# A Nanobody Against CysO-Cysteine Peptidase

A phenylalanine, set in a loop just after a proline and a threonine, marked the site studied on this CysO-cysteine peptidase from Actinomycetota. Neighboring loops and an arginine-bearing helix completed the surface. All structures and binding effects described here were computed rather than measured, and may be mistaken.

Target sequence: MLRIDRSIYDQIVAHARRDHPDEACGVVAGPEGSDRPERFVEMINAERSPTFYRFDSLEQLKVWREMDDNDEEPVVIYHSHTATEAYPSRTDISYASEPGAHYVLVSTRDSDTVEFRSYRIVDGEVTEEPVQVTGGDRGGQ

Starting nanobody: EVQLVESGGGVVQPGGSLRLSCVASRIDISLYPMAWYRQTPGNQRDWLATIFPNGIEYYADSVKGRFTVSRDNAKNTVYLQMNSLRPEDTALYYCRDGEYGYWGQGTLVTVSS

Folding the sequences together gives this model.
Amino acid sequence: MLRIDRSIYDQIVAHARRDHPDEACGVVAGPEGSDRPERFVEMINAERSPTFYRFDSLEQLKVWREMDDNDEEPVVIYHSHTATEAYPSRTDISYASEPGAHYVLVSTRDSDTVEFRSYRIVDGEVTEEPVQVTGGDRGGQ
Amino acid sequence: EVQLVESGGGVVQPGGSLRLSCVASRIDISLYPMAWYRQTPGNQRDWLATIFPNGIEYYADSVKGRFTVSRDNAKNTVYLQMNSLRPEDTALYYCRDGEYGYWGQGTLVTVSS
């Protein structure tokens, strides 16, 4: 189960919608071992495309060092899909390198519907998990 | 393994048109996004256009209104119609599948007088 504050949930959705039709991406950091997404970090999609995402290498290095310096880890790794469902592609699965993270996808294919899903990706196996938004409800799915 | 083969490149004058083709093997293009990219020497491949299974098309600002992506599912082929070509469109053009991320070998387009 992913437990996520409404404010962070809203920031992920807003980033995905703002960058449409480019795929948006980023992380939510939290204290090591806590499983609590606490610090939203919007990141650059180095692909700048509606089909794939890739973290900018220099930004990724900076963000991961910052987490390490703060005794944090990536609790959520998110990206968006712009015309397909919120489910990871074979490419997304192959690049999933943080088995302890929650992999969140937001689909912006329908501007009237929030399609926000969370997955565990471990050794190439994908499992969907429930999402619980805390601190209010703004129509999450 | 997935194979993508681009063709239709050549030499054309400014203002001219070309139609590129990408024939796919061992992937059903009706199920996955298909994209076109281009590359100039010493630079990264730049995304140009994507066509999705539901028919939605997206274009980079640099080609919007001049290039059109399309597909023929029966031939397992993706097309890029390039109109109003400019010297800066000179590049190696690639197709890429949106599921597995494979690339074709590319087809060269040269726009010169």
């Amino acid at each position: 189960m992913l437990r996520i504050d409404r404010s962070i949930y809203d920031q992920i959705v807003a980033h995905a919608r703002r960058d449409h039709p480019d795929e948006a991406c980023g992380v939510v950091a939290g204290p090591e071992g806590s499983d609590r997404p606490e610090r939203f970090v919007e990141m650059i999609n180095a692909e700048r495309s509606p089909t794939f995402y890739r973290f900018d290498s220099l930004e990724q290095l900076k963000v991961w060092r910052e987490m390490d310096d703060n005794d944090e880890e990536p609790v959520v790794i998110y990206h968006s899909h712009t015309a397909t469902e919120a489910y990871p592609s074979r490419t997304d699965i192959s690049y999933a390198s943080e088995p302890g993270a929650h992999y969140v996808l937001v689909s912006t294919r329908d501007s009237d519907t929030v399609e926000f899903r969370s997955y565990r990706i471990v050794d190439g196996e994908v499992t969907e998990e429930p999402v619980q938004v805390t601190g209010g409800d703004r129509g999450g799915q | 393994e997935v194979q993508l083969v681009e063709s239709g490149g050549g030499v054309v004058q400014p203002g001219g048109s070309l139609r590129l083709s990408c024939v796919a093997s061992r992937i059903d293009i009706s199920l996955y996004p298909m994209a076109w990219y281009r590359q100039t020497p010493g630079n990264q491949r730049d995304w140009l256009a994507t066509i999705f299974p539901n028919g939605i098309e997206y274009y980079a600002d640099s080609v919007k209104g001049r290039f059109t992506v399309s597909r023929d599912n029966a031939k397992n082929t993706v097309y890029l119609q390039m109109n109003s070509l400019r010297p800066e469109d000179t590049a190696l053009y690639y197709c890429r599948d949106g599921e597995y991320g494979y690339w074709g070998q590319g087809t060269l387009v040269t726009v010169s007088s």

Residues are numbered sequentially along each chain, without an antibody numbering scheme. Both chains began with a phenylalanine at position 52.

The binder's framework and second complementarity-determining region (CDR2) lay against the target's loops, while CDR3 reached the target's Glu47, Phe52 and helix. Each candidate was made from the working design, the best so far, and compared with it.

## CDR3 and CDR2 around the threonine loop

The first candidate carried D97E/G98S in CDR3. The binder's Asp97 had grazed the target's Phe52, and Gly98 had lightly touched that residue, Thr51 and Ser89. The pair was predicted to make a much looser binder and was dropped. No reliable bound structure emerged. Both edits added bulk, so crowding was plausible, but neither could be blamed alone.

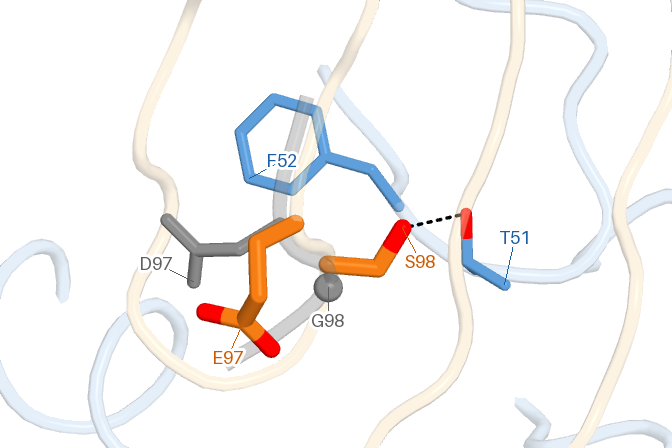
D97E/G98S near the target's Thr51 and Phe52, with old side chains gray, new ones orange and target residues blue. In every panel, a dashed line is a polar contact in that particular model; the text follows the consensus of the predictions, so the two can differ.

T50V changed a CDR2 threonine that had hydrogen-bonded to and packed against the target's Thr51. It was predicted to benefit binding and was kept. Valine, similar in shape but lacking the hydroxyl, packed on the target's Pro50, suggesting that a nonpolar contact suited this spot. The binder's Pro33 also met Thr51, and its Tyr37 and Gln44 reached Ser49 and Arg48, although its Tyr58 and Glu99 lost some packing.

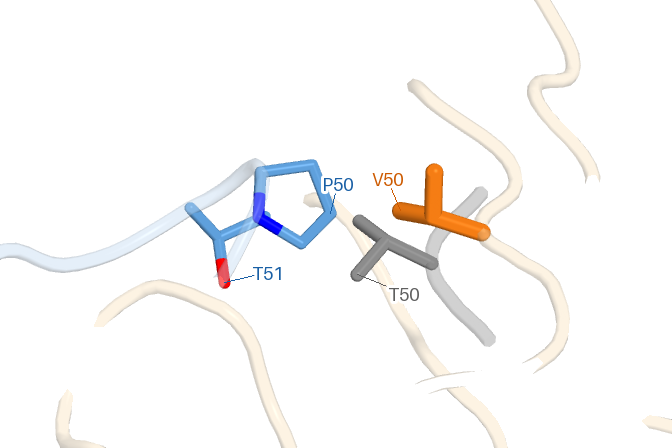
T50V beside the target's Pro50 and Thr51.

F52I replaced the CDR2 ring that had rested on the target's Thr51, Ala83 and Thr84. The computed verdict was strongly unfavorable, and phenylalanine stayed. The complex could not be modelled with confidence. A shorter, branched side chain probably could not span the two target loops as a flat ring did.

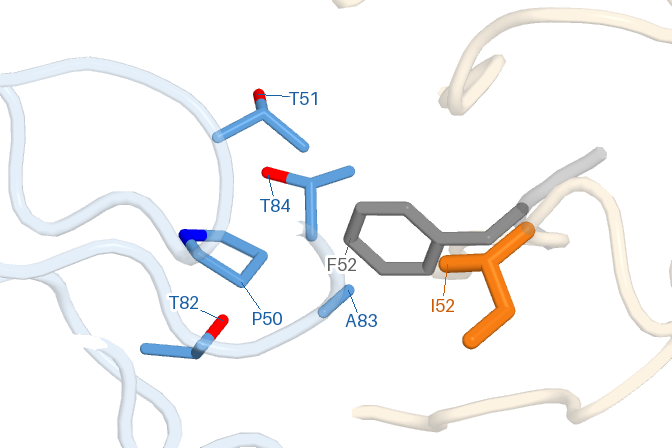
F52I among the target's Pro50, Thr51, Thr82, Ala83 and Thr84.

Y100V shortened a CDR3 residue that by now only brushed the target's Phe52, Arg90 and Thr91. The edit favored predicted binding and joined the working design. Valine merely grazed the target's Phe52, and the binder's Phe52 lost its packing on Thr84, so the contacts did not explain the gain.

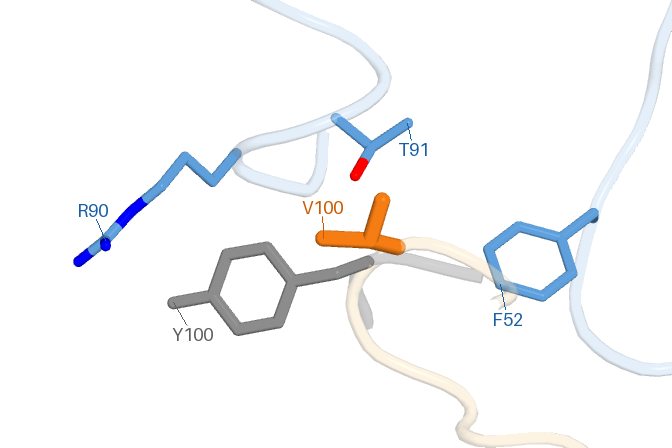
Y100V near the target's Phe52, Arg90 and Thr91.

## The CDR2 aromatic residues

F52W/Y58F altered two rings. The binder's Phe52 had packed on the target's Thr51 and Ala83, while Tyr58 had lain against His20, Pro21, Thr82 and Ala83, hydrogen-bonding to the Thr82 backbone. The candidate's predicted affinity came out ahead, and both edits were carried forward.

Trp52 extended its packing to the target's Pro50 and Thr84, and Phe58 gave up the hydrogen bond but also reached Pro50. Broader nonpolar coverage apparently outweighed the loss of Ala83 contacts from the binder's Asn54 and Ile56, though the credit could not be divided between the edits.

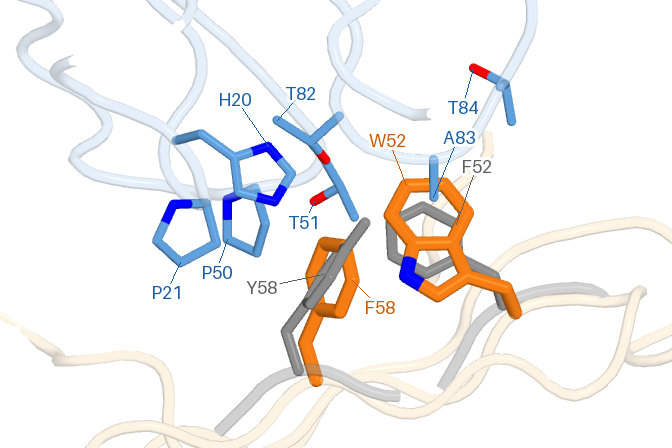
F52W/Y58F against the target's His20, Pro21, Pro50, Thr51 and Thr82 to Thr84.

## Around the target's phenylalanine and threonine

G101L added a side chain where CDR3 had scarcely touched the target's Phe52. It was predicted to loosen binding greatly and was discarded. Leucine did pack on that ring, and other contacts formed with the target's Thr51 and Arg90. However, the binder's Arg96 lost its own packing on the ring, and Gln44 left the target's Arg48. Leucine may have displaced a more useful neighbor.

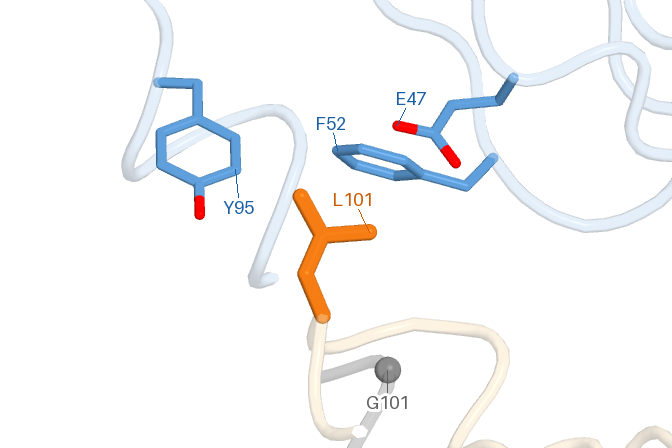
G101L with the target's Glu47, Phe52 and Tyr95.

R96G removed the CDR3 side chain that had formed a salt bridge with the target's Glu47 and packed on its Phe52. The edit was expected to be highly detrimental to binding, so arginine remained. No dependable complex was found, probably because glycine supplied neither the charge nor the packing surface.

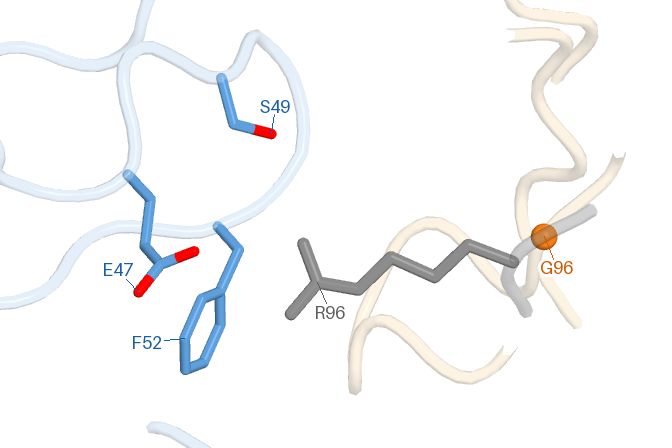
R96G beside the target's Glu47, Ser49 and Phe52.

P33Y replaced a CDR1 proline that had packed on the target's Thr51. The prediction was strongly unfavorable, and the candidate was set aside. It yielded no convincing pose. Tyrosine may have been too large, or the loop may have needed proline's rigidity.

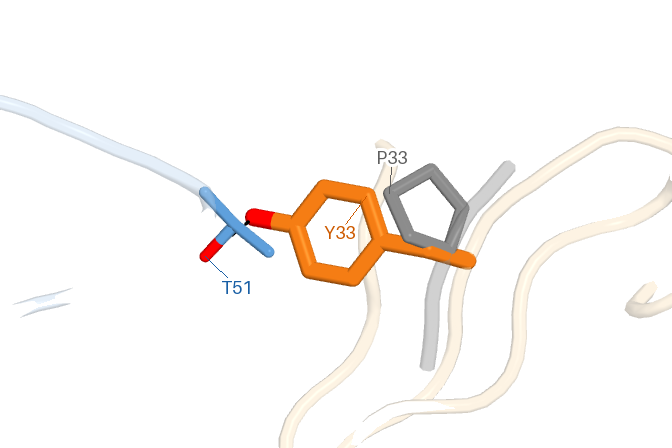
P33Y next to the target's Thr51.

D97Y returned to the CDR3 aspartate that had only skimmed the target's Phe52. It sharply disfavored predicted binding and was not kept. The binder could no longer be placed reliably. So slight an original contact explained little, though aspartate may have helped shape the loop.

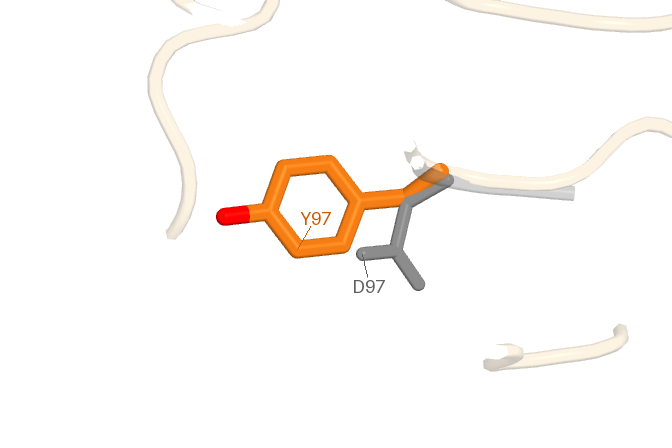
D97Y laid onto the working design's pose, with no target residue close enough to draw.

## Across CDR2 and CDR3

F58L/G98N changed both loops. The binder's Phe58 had covered the target's His20, Pro21, Pro50, Thr82 and Ala83, and Gly98 had brushed the target's Phe52. Predicted affinity fell far behind that of the working design, which was retained. No trustworthy arrangement emerged. Loss of the ring, crowding at position 98, or both could have been responsible.

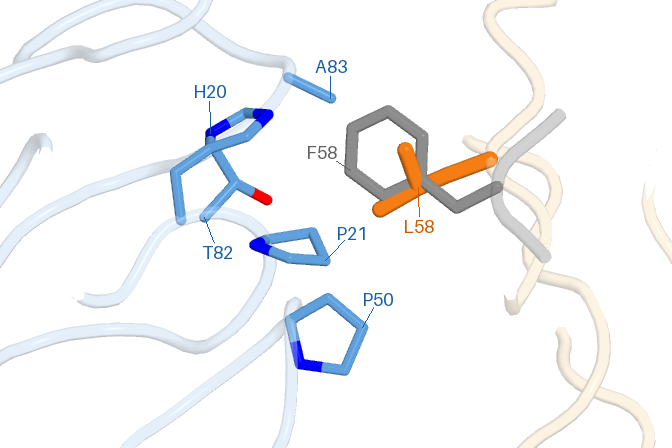
F58L among the target's His20, Pro21, Pro50, Thr82 and Ala83.

W52Y exchanged the CDR2 tryptophan that had packed on the target's Pro50, Thr51, Ala83 and Thr84. It was predicted to make a looser binder, so tryptophan stayed. Tyrosine hydrogen-bonded to the Pro50 backbone and kept the other packing, while the binder's Asn54 and Ile56 regained Ala83. Yet neither Tyr52 nor Phe58 now packed on Pro50, and the binder's Gln44 left Arg48. Covering the proline seemed more valuable than hydrogen-bonding to it.

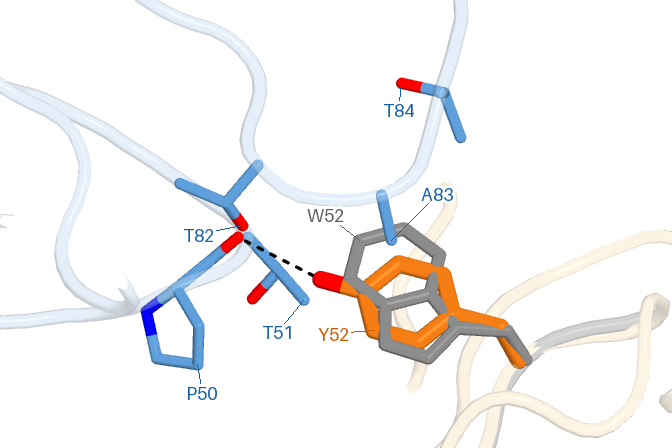
W52Y with the target's Pro50, Thr51, Thr82, Ala83 and Thr84.

G98R/V100T altered two CDR3 residues that had grazed the target's Phe52, with Val100 also brushing Thr91. The pair was expected to harm binding severely and was rejected. No credible complex resulted. The bulky arginine was a plausible cause, but its effect was not separated from threonine's.

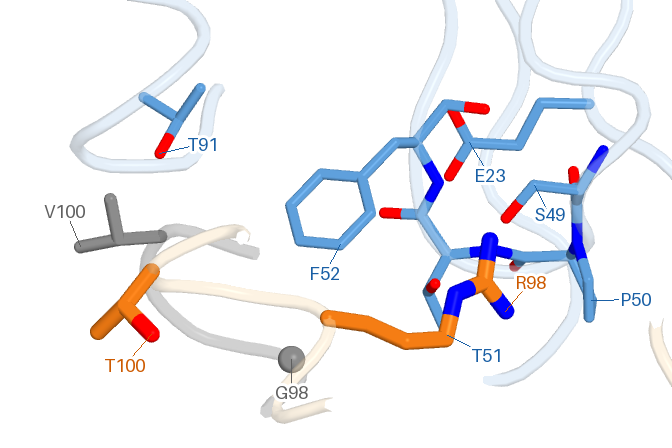
G98R/V100T laid onto the working design's pose, near the target's Glu23, Ser49 to Phe52, and Thr91.

G98I changed the same glycine, with its faint contact to the target's Phe52, on its own. The computed call was strongly unfavorable, and glycine was retained. The pose was again uncertain. Every candidate with a side chain here had fared badly, suggesting tight space or a backbone conformation best suited to glycine.

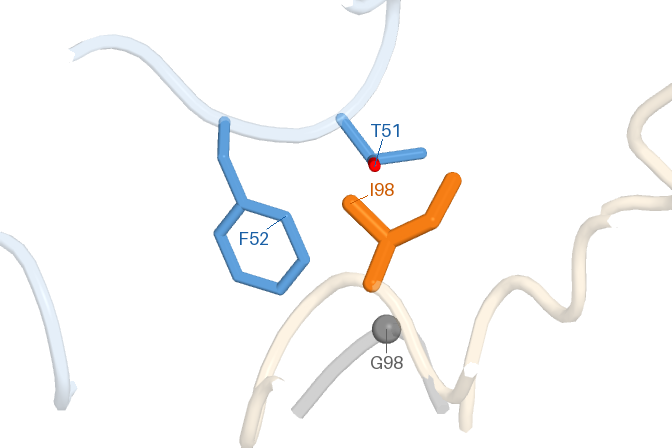
G98I laid onto the working design's pose, beside the target's Thr51 and Phe52.

## The CDR1 and CDR2 edges

Y32D/P53S changed one residue in CDR1 and one in CDR2, neither of which had held a steady contact with the target. The pair favored predicted binding and was adopted. Asp32 formed a salt bridge with the target's Arg90, while Ser53 stayed unengaged. The binder's Ile56, Gly98 and Glu99 gained contacts with Ala83, Thr51 and Arg90 respectively, as its Tyr37 and Gln44 released Ser49 and Arg48. Charge pairing was the likeliest explanation, although serine's effect on the loop could not be excluded.

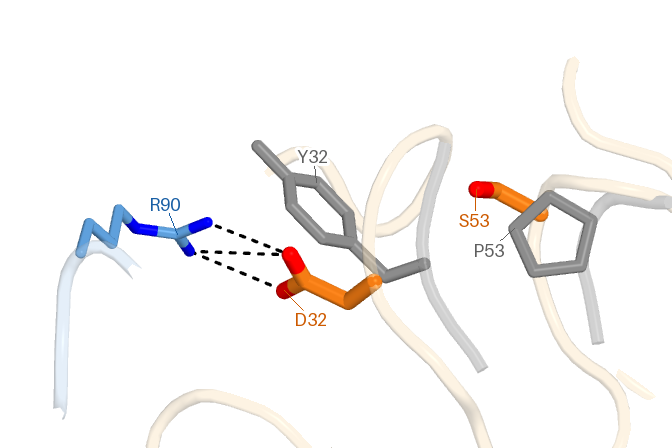
Y32D/P53S with the target's Arg90.

D32L/N54D replaced the binder aspartate paired with the target's Arg90 and a CDR2 asparagine that had just touched Ala83. Predicted affinity came out far behind, and neither edit was kept. No reliable pose was obtained. Leucine could not keep the salt bridge, but the new charge at position 54 might also have contributed.

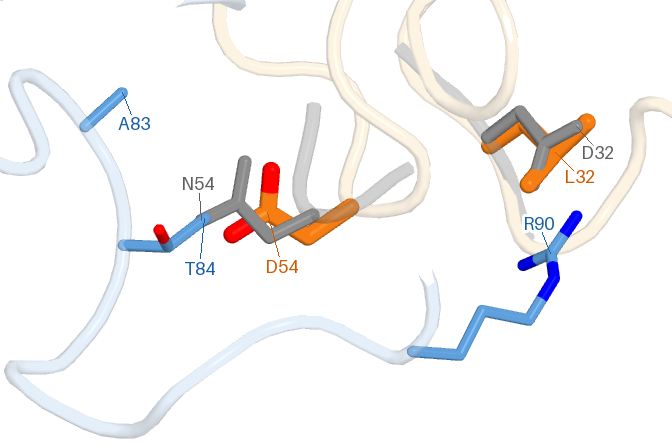
D32L/N54D laid onto the working design's pose, near the target's Ala83, Thr84 and Arg90.

## What the site asks of a binder

The best design combined Y32D/T50V/F52W/P53S/Y58F/Y100V. It was predicted to bind far better than the starting nanobody, with a confidently modelled interface.

Final nanobody: EVQLVESGGGVVQPGGSLRLSCVASRIDISLDPMAWYRQTPGNQRDWLAVIWSNGIEFYADSVKGRFTVSRDNAKNTVYLQMNSLRPEDTALYYCRDGEVGYWGQGTLVTVSS

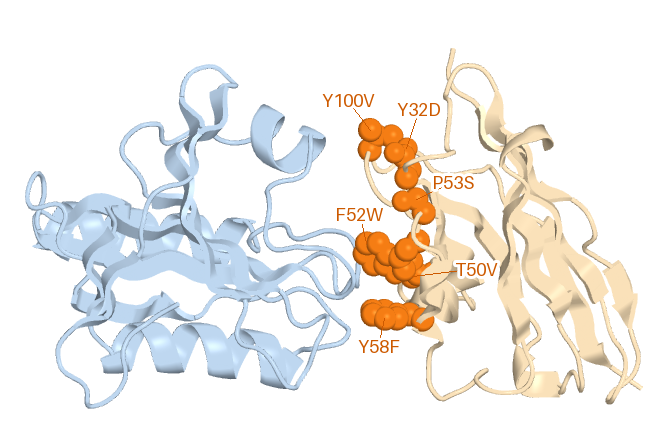
The final complex, with the target pale blue, the binder pale orange and side chains that differ from the start as orange spheres.

The predictions favored a nonpolar center around the target's Pro50, covered by the binder's Trp47, Val50, Trp52 and Phe58. Position 52 did best with a large aromatic ring reaching across to the target's Ala83 and Thr84, while Phe58 also covered His20 and Pro21. The binder's compact Pro33 rested on Thr51.

Around this center, the models favored complementary charges: the binder's Arg96 against Glu47, and Asp32 against Arg90. Its Glu99 hydrogen-bonded to the target's Ser89 to Thr91, and its Asp46 paired with Arg48, though neither position was edited.

The predictions argued against smaller side chains at binder position 52, removal of Arg96, and added bulk at positions 33, 97, 98 and 101. In CDR3, they favored keeping Asp97 and both glycines, with valine in place of tyrosine at position 100.